A tryptophan on a loop of mycothiol acetyltransferase, next to a glycine and an alanine, marked a small nonpolar patch in a site otherwise built largely from helices and edged with arginines. This site was the target of a 77-residue minibinder. Every structure and every effect on binding described here was predicted by computation, and none was measured.

Target sequence: MPESFAIRPATRSDGAFLADMVVEAANWRPGSARPRHEVLGSPEHSRYLAGWMRPGDAGFVATSPTGEPIGAAWYRMFPRSDPGFGYLATGVPELIIGVRPIWRAHGVGRALLQRLAAHAASAGYQRLSLSVERGNFAATLYRSEGFAVTQPTSGRDIMVKRLR

Starting binder: PPPPGGRLTSEEAERYARQLLRELRANPNAINEAARAFLAPFSAIQQDQILRAALVVLADEGDMDLFADVAKFRENL

The two are predicted to dock like this:
Amino acid sequence: MPESFAIRPATRSDGAFLADMVVEAANWRPGSARPRHEVLGSPEHSRYLAGWMRPGDAGFVATSPTGEPIGAAWYRMFPRSDPGFGYLATGVPELIIGVRPIWRAHGVGRALLQRLAAHAASAGYQRLSLSVERGNFAATLYRSEGFAVTQPTSGRDIMVKRLR
Amino acid sequence: PPPPGGRLTSEEAERYARQLLRELRANPNAINEAARAFLAPFSAIQQDQILRAALVVLADEGDMDLFADVAKFRENL
Repeated sequence: MPESFAIRPATRSDGAFLADMVVEAANWRPGSARPRHEVLGSPEHSRYLAGWMRPGDAGFVATSPTGEPIGAAWYRMFPRSDPGFGYLATGVPELIIGVRPIWRAHGVGRALLQRLAAHAASAGYQRLSLSVERGNFAATLYRSEGFAVTQPTSGRDIMVKRLR
Repeated sequence: PPPPGGRLTSEEAERYARQLLRELRANPNAINEAARAFLAPFSAIQQDQILRAALVVLADEGDMDLFADVAKFRENL
């Protein structure tokens, strides 16, 4: 039997797990072991978590057959004055995604992205953005799900998916 | 009194972080003032250690509202 997982909407009570996923995403490079306090203490990472779940936030959590959280994808709106890494413009939500390492290559990331994009479209958004560090193989997944590079920056690419 | 100028151990930083959080929770309408008063006797290095430890404690607890307040305070420090 192929391994299965389920997806549910994220809730206000998922904040601790989303923090785990921010740390996981920050440590994408093979051999990377950035400490939790370094990642969560960094303003550029903590802004994806701060005040979860504020108006306009939305997300999904993937769960194992036993109900354990194994991945998450969510979006939020950032103001121009306090942008995320993948800030494109006012009114464009930016996503972040993380999957526990033992669940990689099981389709979890793809399923989360598809569900989040569908939710953003149903909410009336026209575009969804993300940031990916140069060299991160996840860019292959994002490209296959309809994201395209629109703004290269120093060390990162901003990728955008059109939802309509 | 906190040790002069030097780095705290991880255990010390966490202990001070939990004390800080008690003060902030006791003063919900004056977070910045309470944080500043608590941190005043610590060096800049020690303040940063305590604040980073506090963010980890808050994230582990899922208290993302106070997490936001502490993160903002640290960013403006």

In the starting model, the binder's third helix laid Val56 against the target's Arg36 and His37, while its Arg52 hydrogen-bonded to His37 and its Asp60 formed a salt bridge with Arg36. From the fourth helix, Met64 nestled against the target's Gly15, Gly51 and Trp52, sharing a backbone hydrogen bond with Gly51, and Asp65 paired with the target's Arg12. Each mutant was built from, and compared with, the best design so far, called the incumbent.

The mutant combining Phe67Ile, Arg74Gln and Glu75Tyr came out far behind in the prediction. On the binder's fourth helix, Phe67 had rested on the target's Ser46, Leu49 and Ala50, Arg74 had hydrogen-bonded to the backbone of Gly41, and Glu75 had lain against Pro43. The mutant could not be placed reliably on the target. Losing the broad aromatic face and shortening the hydrogen-bond donor might both have hurt, but the changes could not be judged separately.

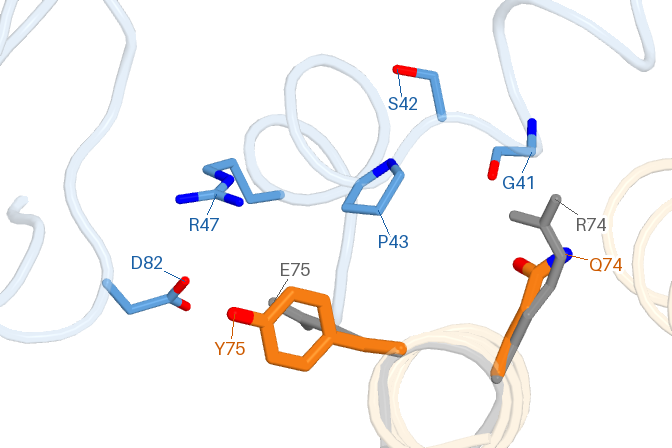
Glu75Tyr and Arg74Gln are laid onto the earlier pose near the target's Gly41, Pro43, Arg47 and Asp82, with old side chains gray, new ones orange and target residues blue. Dashes in these pictures mark polar contacts in a single prediction; only those that persist from model to model count as bonds in the text.

Ile31Val, Ala68Gly and Asp69Lys together were superior by the score and gave a new incumbent. Position 31, in the second helix, and position 69, in the fourth, had no lasting contact with the target before or after. Ala68 had leaned on the target's Ala50, which glycine only grazed. Phe67 also lost Ala50, but Met64 gained Leu49, and salt bridges appeared from the binder's Lys72 to the target's Asp82 and from Glu75 to Arg47. Removing a methyl group may have let the helix settle differently, although the credit belonged to the set.

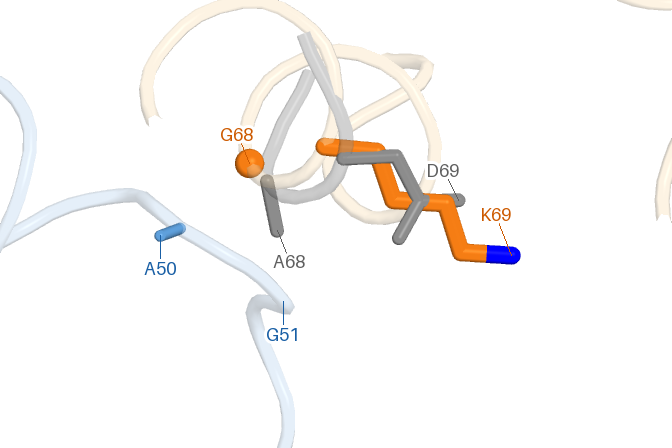
Ala68Gly and Asp69Lys are shown with the target's Ala50 and Gly51.

Gly62Leu, made alone, was expected to reduce affinity sharply. Gly62 sat in the loop between the binder's third and fourth helices, just brushing the target's Gly15 and Ala16, and with leucine the model found no dependable complex. Glycine fits tight spaces and allows backbone angles that other residues resist, and either property could have mattered at this turn.

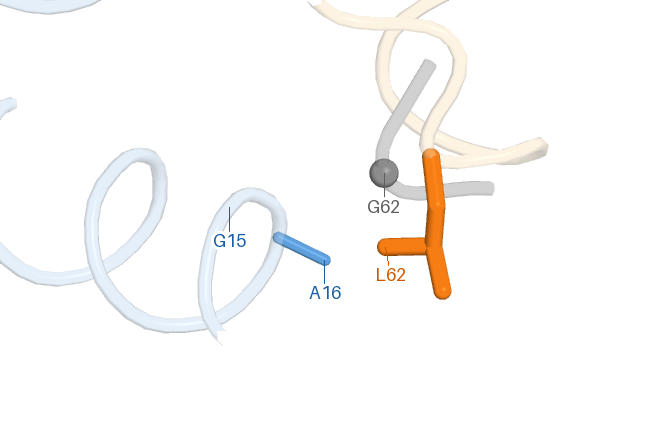
Gly62Leu is shown beside the target's Gly15 and Ala16.

A mutant carrying Gly6Arg, Glu12Gln and Glu14Val came out ahead in the prediction and took over as incumbent. Position 6 lay in the binder's opening loop and the other two in its first helix, and none held on to the target in either design. The contacts did not explain the gain, though the binder's net charge did become more positive.

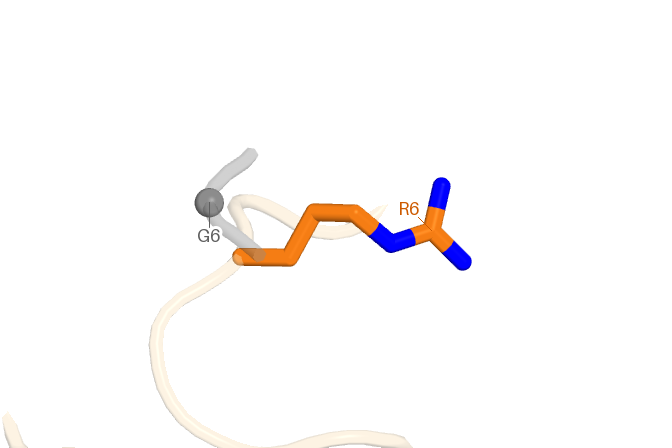
Gly6Arg is shown, with no target residue near enough to be drawn.

By the score, Ala59Val was greatly inferior. Ala59, on the binder's third helix, had lightly touched the target's Ala16, Ala19, Arg36 and Leu40. Valine pressed more firmly on Ala19 and Leu40, and Phe67 regained Ala50, but Arg52 lost its hydrogen bond to His37 and Val56 lost its packing against Arg36. The branched side chain seemed to act as a wedge, improving its own contacts at the expense of others along the helix.

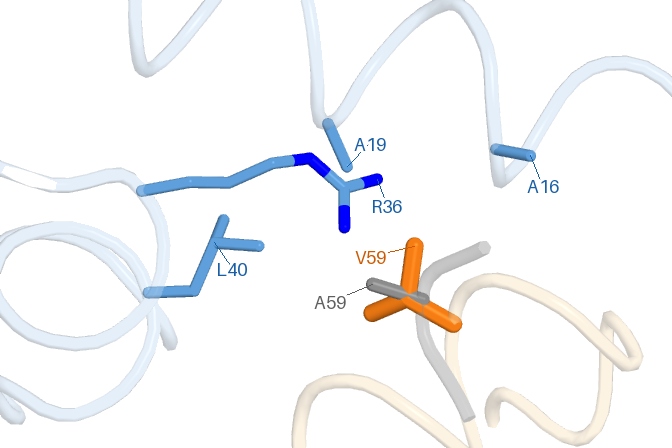
Ala59Val is shown among the target's Ala16, Ala19, Arg36 and Leu40.

Leu55Phe, Asp60Thr and Gly62Phe, taken together, were expected to reduce affinity greatly. Leu55, on the third helix, had only skimmed the target's Leu40 and Gly41, while Asp60 had supplied the negative partner for Arg36, a role that neutral threonine could not fill. No trustworthy arrangement emerged. Given the result with leucine, a bulky residue at position 62 might have been enough to account for this.

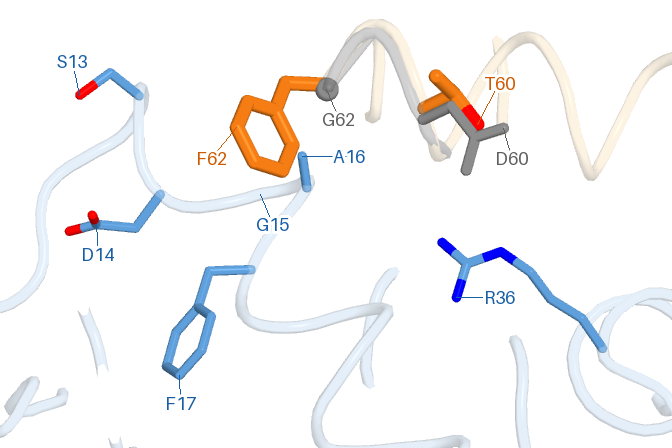
Gly62Phe and Asp60Thr are laid onto the earlier pose near the target's Gly15, Ala16 and Arg36.

The single change Arg74Lys was expected to enhance affinity, and it was carried forward. Like arginine, lysine reached from the binder's fourth helix to hydrogen-bond with the backbone of the target's Gly41. Both are long, positively charged donors, well suited to a backbone carbonyl. The slimmer lysine may have fitted more easily, but the unchanged contact offered no clear reason for its advantage.

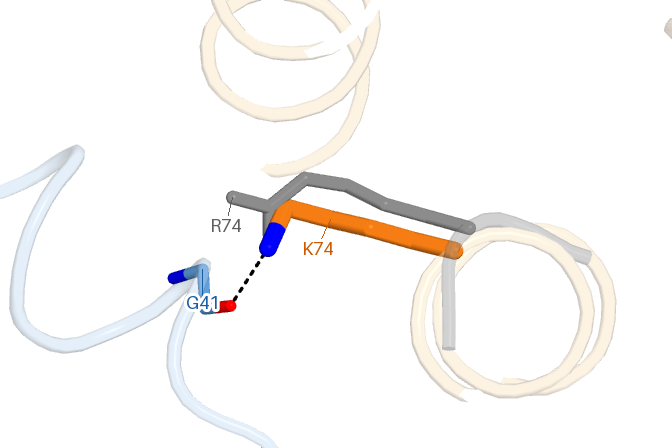
Arg74Lys is shown with the target's Gly41.

With Arg52Met, Asp60Ser and Met64Leu, the binder came out far behind in the prediction. In the incumbent, Arg52 lay against the target's His37, now without the hydrogen bond, Asp60 paired with Arg36, and Met64 fitted among Gly15, Leu49, Gly51 and Trp52. The mutant's position on the target was uncertain. Serine lacked the charge for a salt bridge, and branched leucine may have followed the patch less well than flexible methionine, but neither effect was isolated.

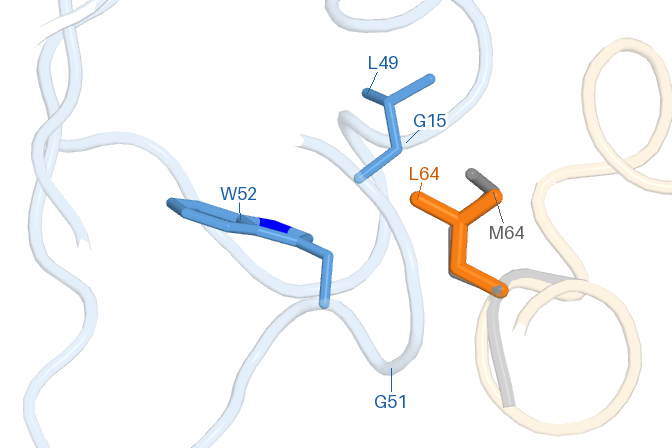
Met64Leu is shown with the target's Gly15, Leu49, Gly51 and Trp52.

The combination of Ala59Ser, Asp60Trp and Phe67His was far inferior by the score. It put a hydroxyl where the binder had faced the target's nonpolar Ala19 and Leu40, a large neutral ring in place of the partner of Arg36, and a smaller, more polar ring where Phe67 had covered Ser46 and Leu49. Any of these could have explained why no convincing complex was modelled.

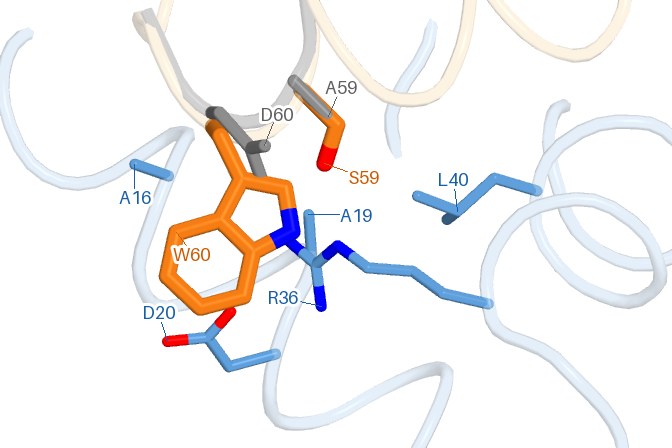
Asp60Trp and Ala59Ser are laid onto the earlier pose near the target's Ala16, Ala19, Arg36 and Leu40.

Val14Glu, which restored the original residue, came out about level in the prediction, and the incumbent kept its valine. Neither side chain engaged the target from this spot on the first helix. The result suggested that the earlier gain from changing positions 6, 12 and 14 had not depended much on valine.

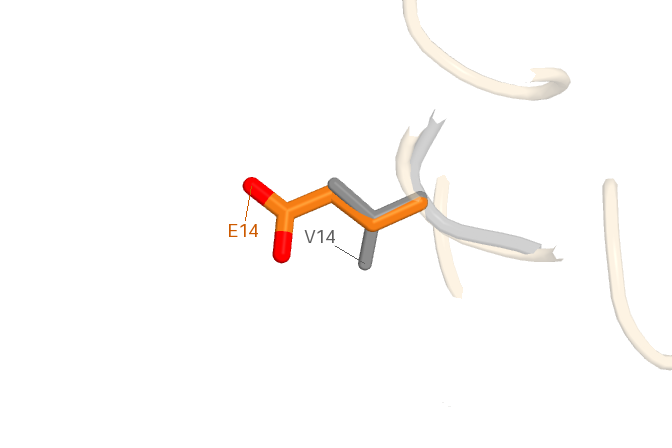
Val14Glu is shown, with no target residue within drawing range.

A large reduction in affinity was expected from Arg52Ser, Ala59Ile and Met64Asp. Serine was probably too short to lie along the target's His37, and isoleucine brought still more branched bulk to the place where valine had fared poorly. Aspartate set a charge where methionine had met Leu49 and Trp52, a surface unlikely to repay the cost of shedding water. These remained inferences, since the mutant had no reliable docked structure.

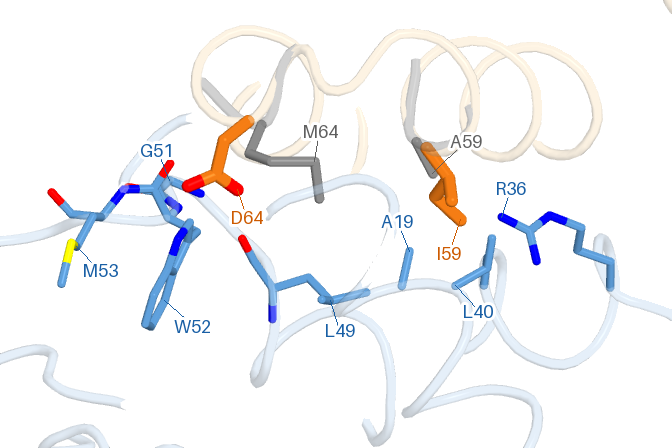
Met64Asp and Ala59Ile are laid onto the earlier pose near the target's Ala19, Leu40, Leu49 and Trp52.

The mutant bearing Val56Leu, Asp60Glu and Asp65Leu was also much inferior by the score. Val56 had sat against the target's Arg36 and His37, and the two aspartates had paired with Arg36 and Arg12. Leucine at 56 and glutamate at 60 preserved the chemistry but lengthened the side chains, whereas leucine at 65 removed the charge facing Arg12. The model could not settle on a placement, leaving open whether size or charge was responsible.

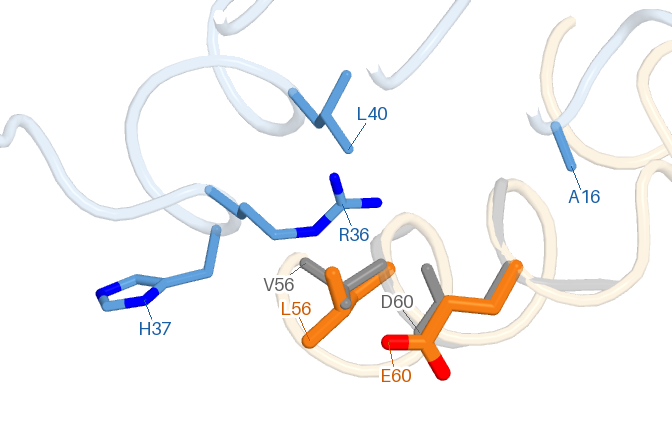
Val56Leu and Asp60Glu are shown with the target's Ala16, Arg36, His37 and Leu40.

Arg52Gln, Ala59Gly and Asp65Gly jointly left the binder far behind in the prediction, with no well-defined complex. The changes shortened the side chain lying on the target's His37, removed the methyl near Ala19 and Leu40, and deleted the partner of Arg12. Glycine also tends to destabilize helices, so both interface helices might have been loosened.

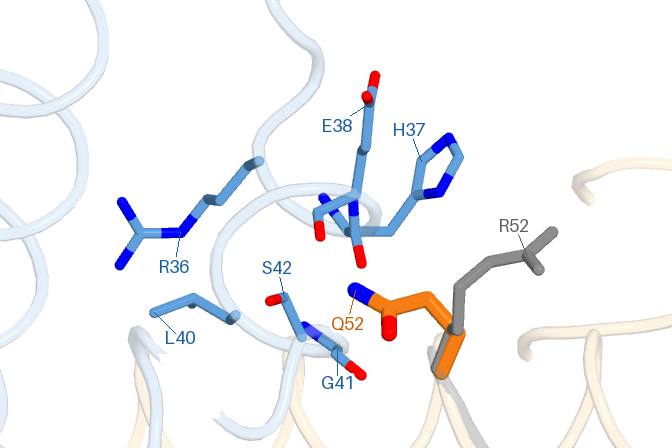
Arg52Gln is laid onto the earlier pose near the target's Arg36, His37, Leu40 and Gly41.

Affinity was expected to fall steeply with Ala59Gly, Asp60Lys and Gly62Thr. Lysine put a positive charge where the binder's aspartate had attracted the target's Arg36. Around it, glycine withdrew the light contacts of Ala59, and threonine added a branch to the loop beside the target's Ala16. No credible placement was found, and repulsion, lost packing and a strained turn were all possible causes.

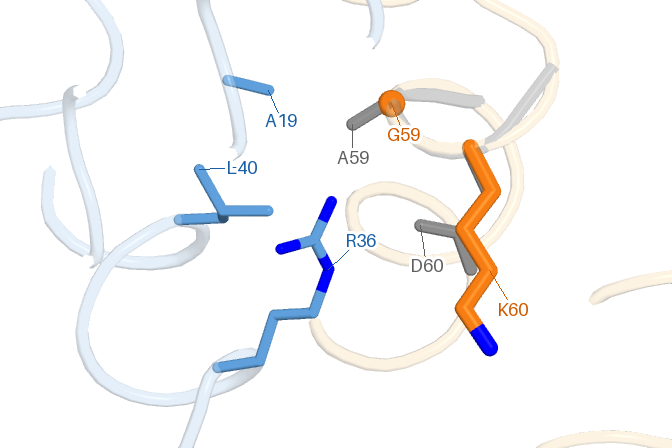
Ala59Gly and Asp60Lys are laid onto the earlier pose near the target's Ala19, Arg36 and Leu40.

Phe67Glu on its own was far inferior by the score. The binder's phenyl ring had covered the target's Ser46 and Leu49, and with a carboxylate there the complex could no longer be modelled with confidence. This suggested a need for a large nonpolar face, consistent with the poor showing of the mutants that included isoleucine or histidine at this position.

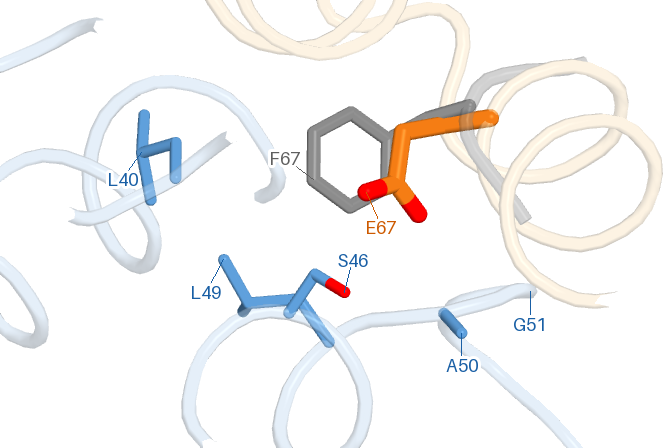
Phe67Glu is shown with the target's Leu40, Ser46, Leu49, Ala50 and Gly51.

The best design overall was therefore the incumbent established by Arg74Lys, which also carried Gly6Arg, Glu12Gln, Glu14Val, Ile31Val, Ala68Gly and Asp69Lys. It came out far ahead of the start in the prediction, and its interface was modelled with confidence.

Final binder: PPPPGRRLTSEQAVRYARQLLRELRANPNAVNEAARAFLAPFSAIQQDQILRAALVVLADEGDMDLFGKVAKFKENL

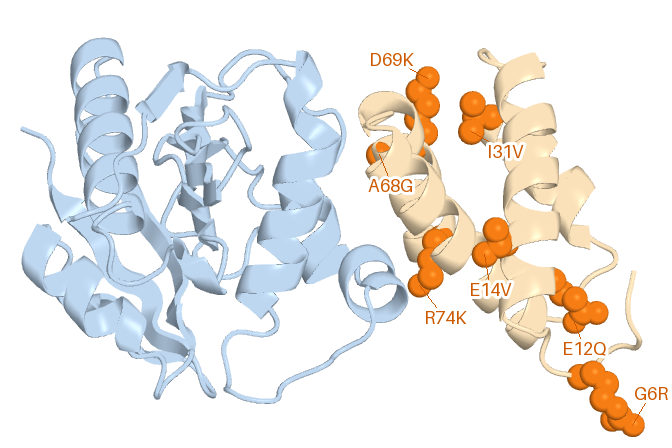
The whole final complex is shown with the target pale blue, the binder pale orange and the side chains that differ from the start as orange spheres.

The predictions favored a binder whose third and fourth helices carried the interface. Single changes gave the clearest guidance: an aromatic Phe67 over the target's Ser46 and Leu49, a small Ala59 facing Ala19 and Leu40, a glycine in the turn at 62, and lysine over arginine at 74 for the backbone of Gly41. The favored design also kept a flexible, nonpolar Met64 by the target's Trp52, Arg52 and a compact Val56 against His37, and acidic Asp60, Asp65 and Glu75 opposite Arg36, Arg12 and Arg47, although these were only ever replaced in combination. The predictions argued against added bulk at 59 or 62, against a negative charge at 67 and, less directly, against giving up the methionine or the acidic partners of the target's arginines.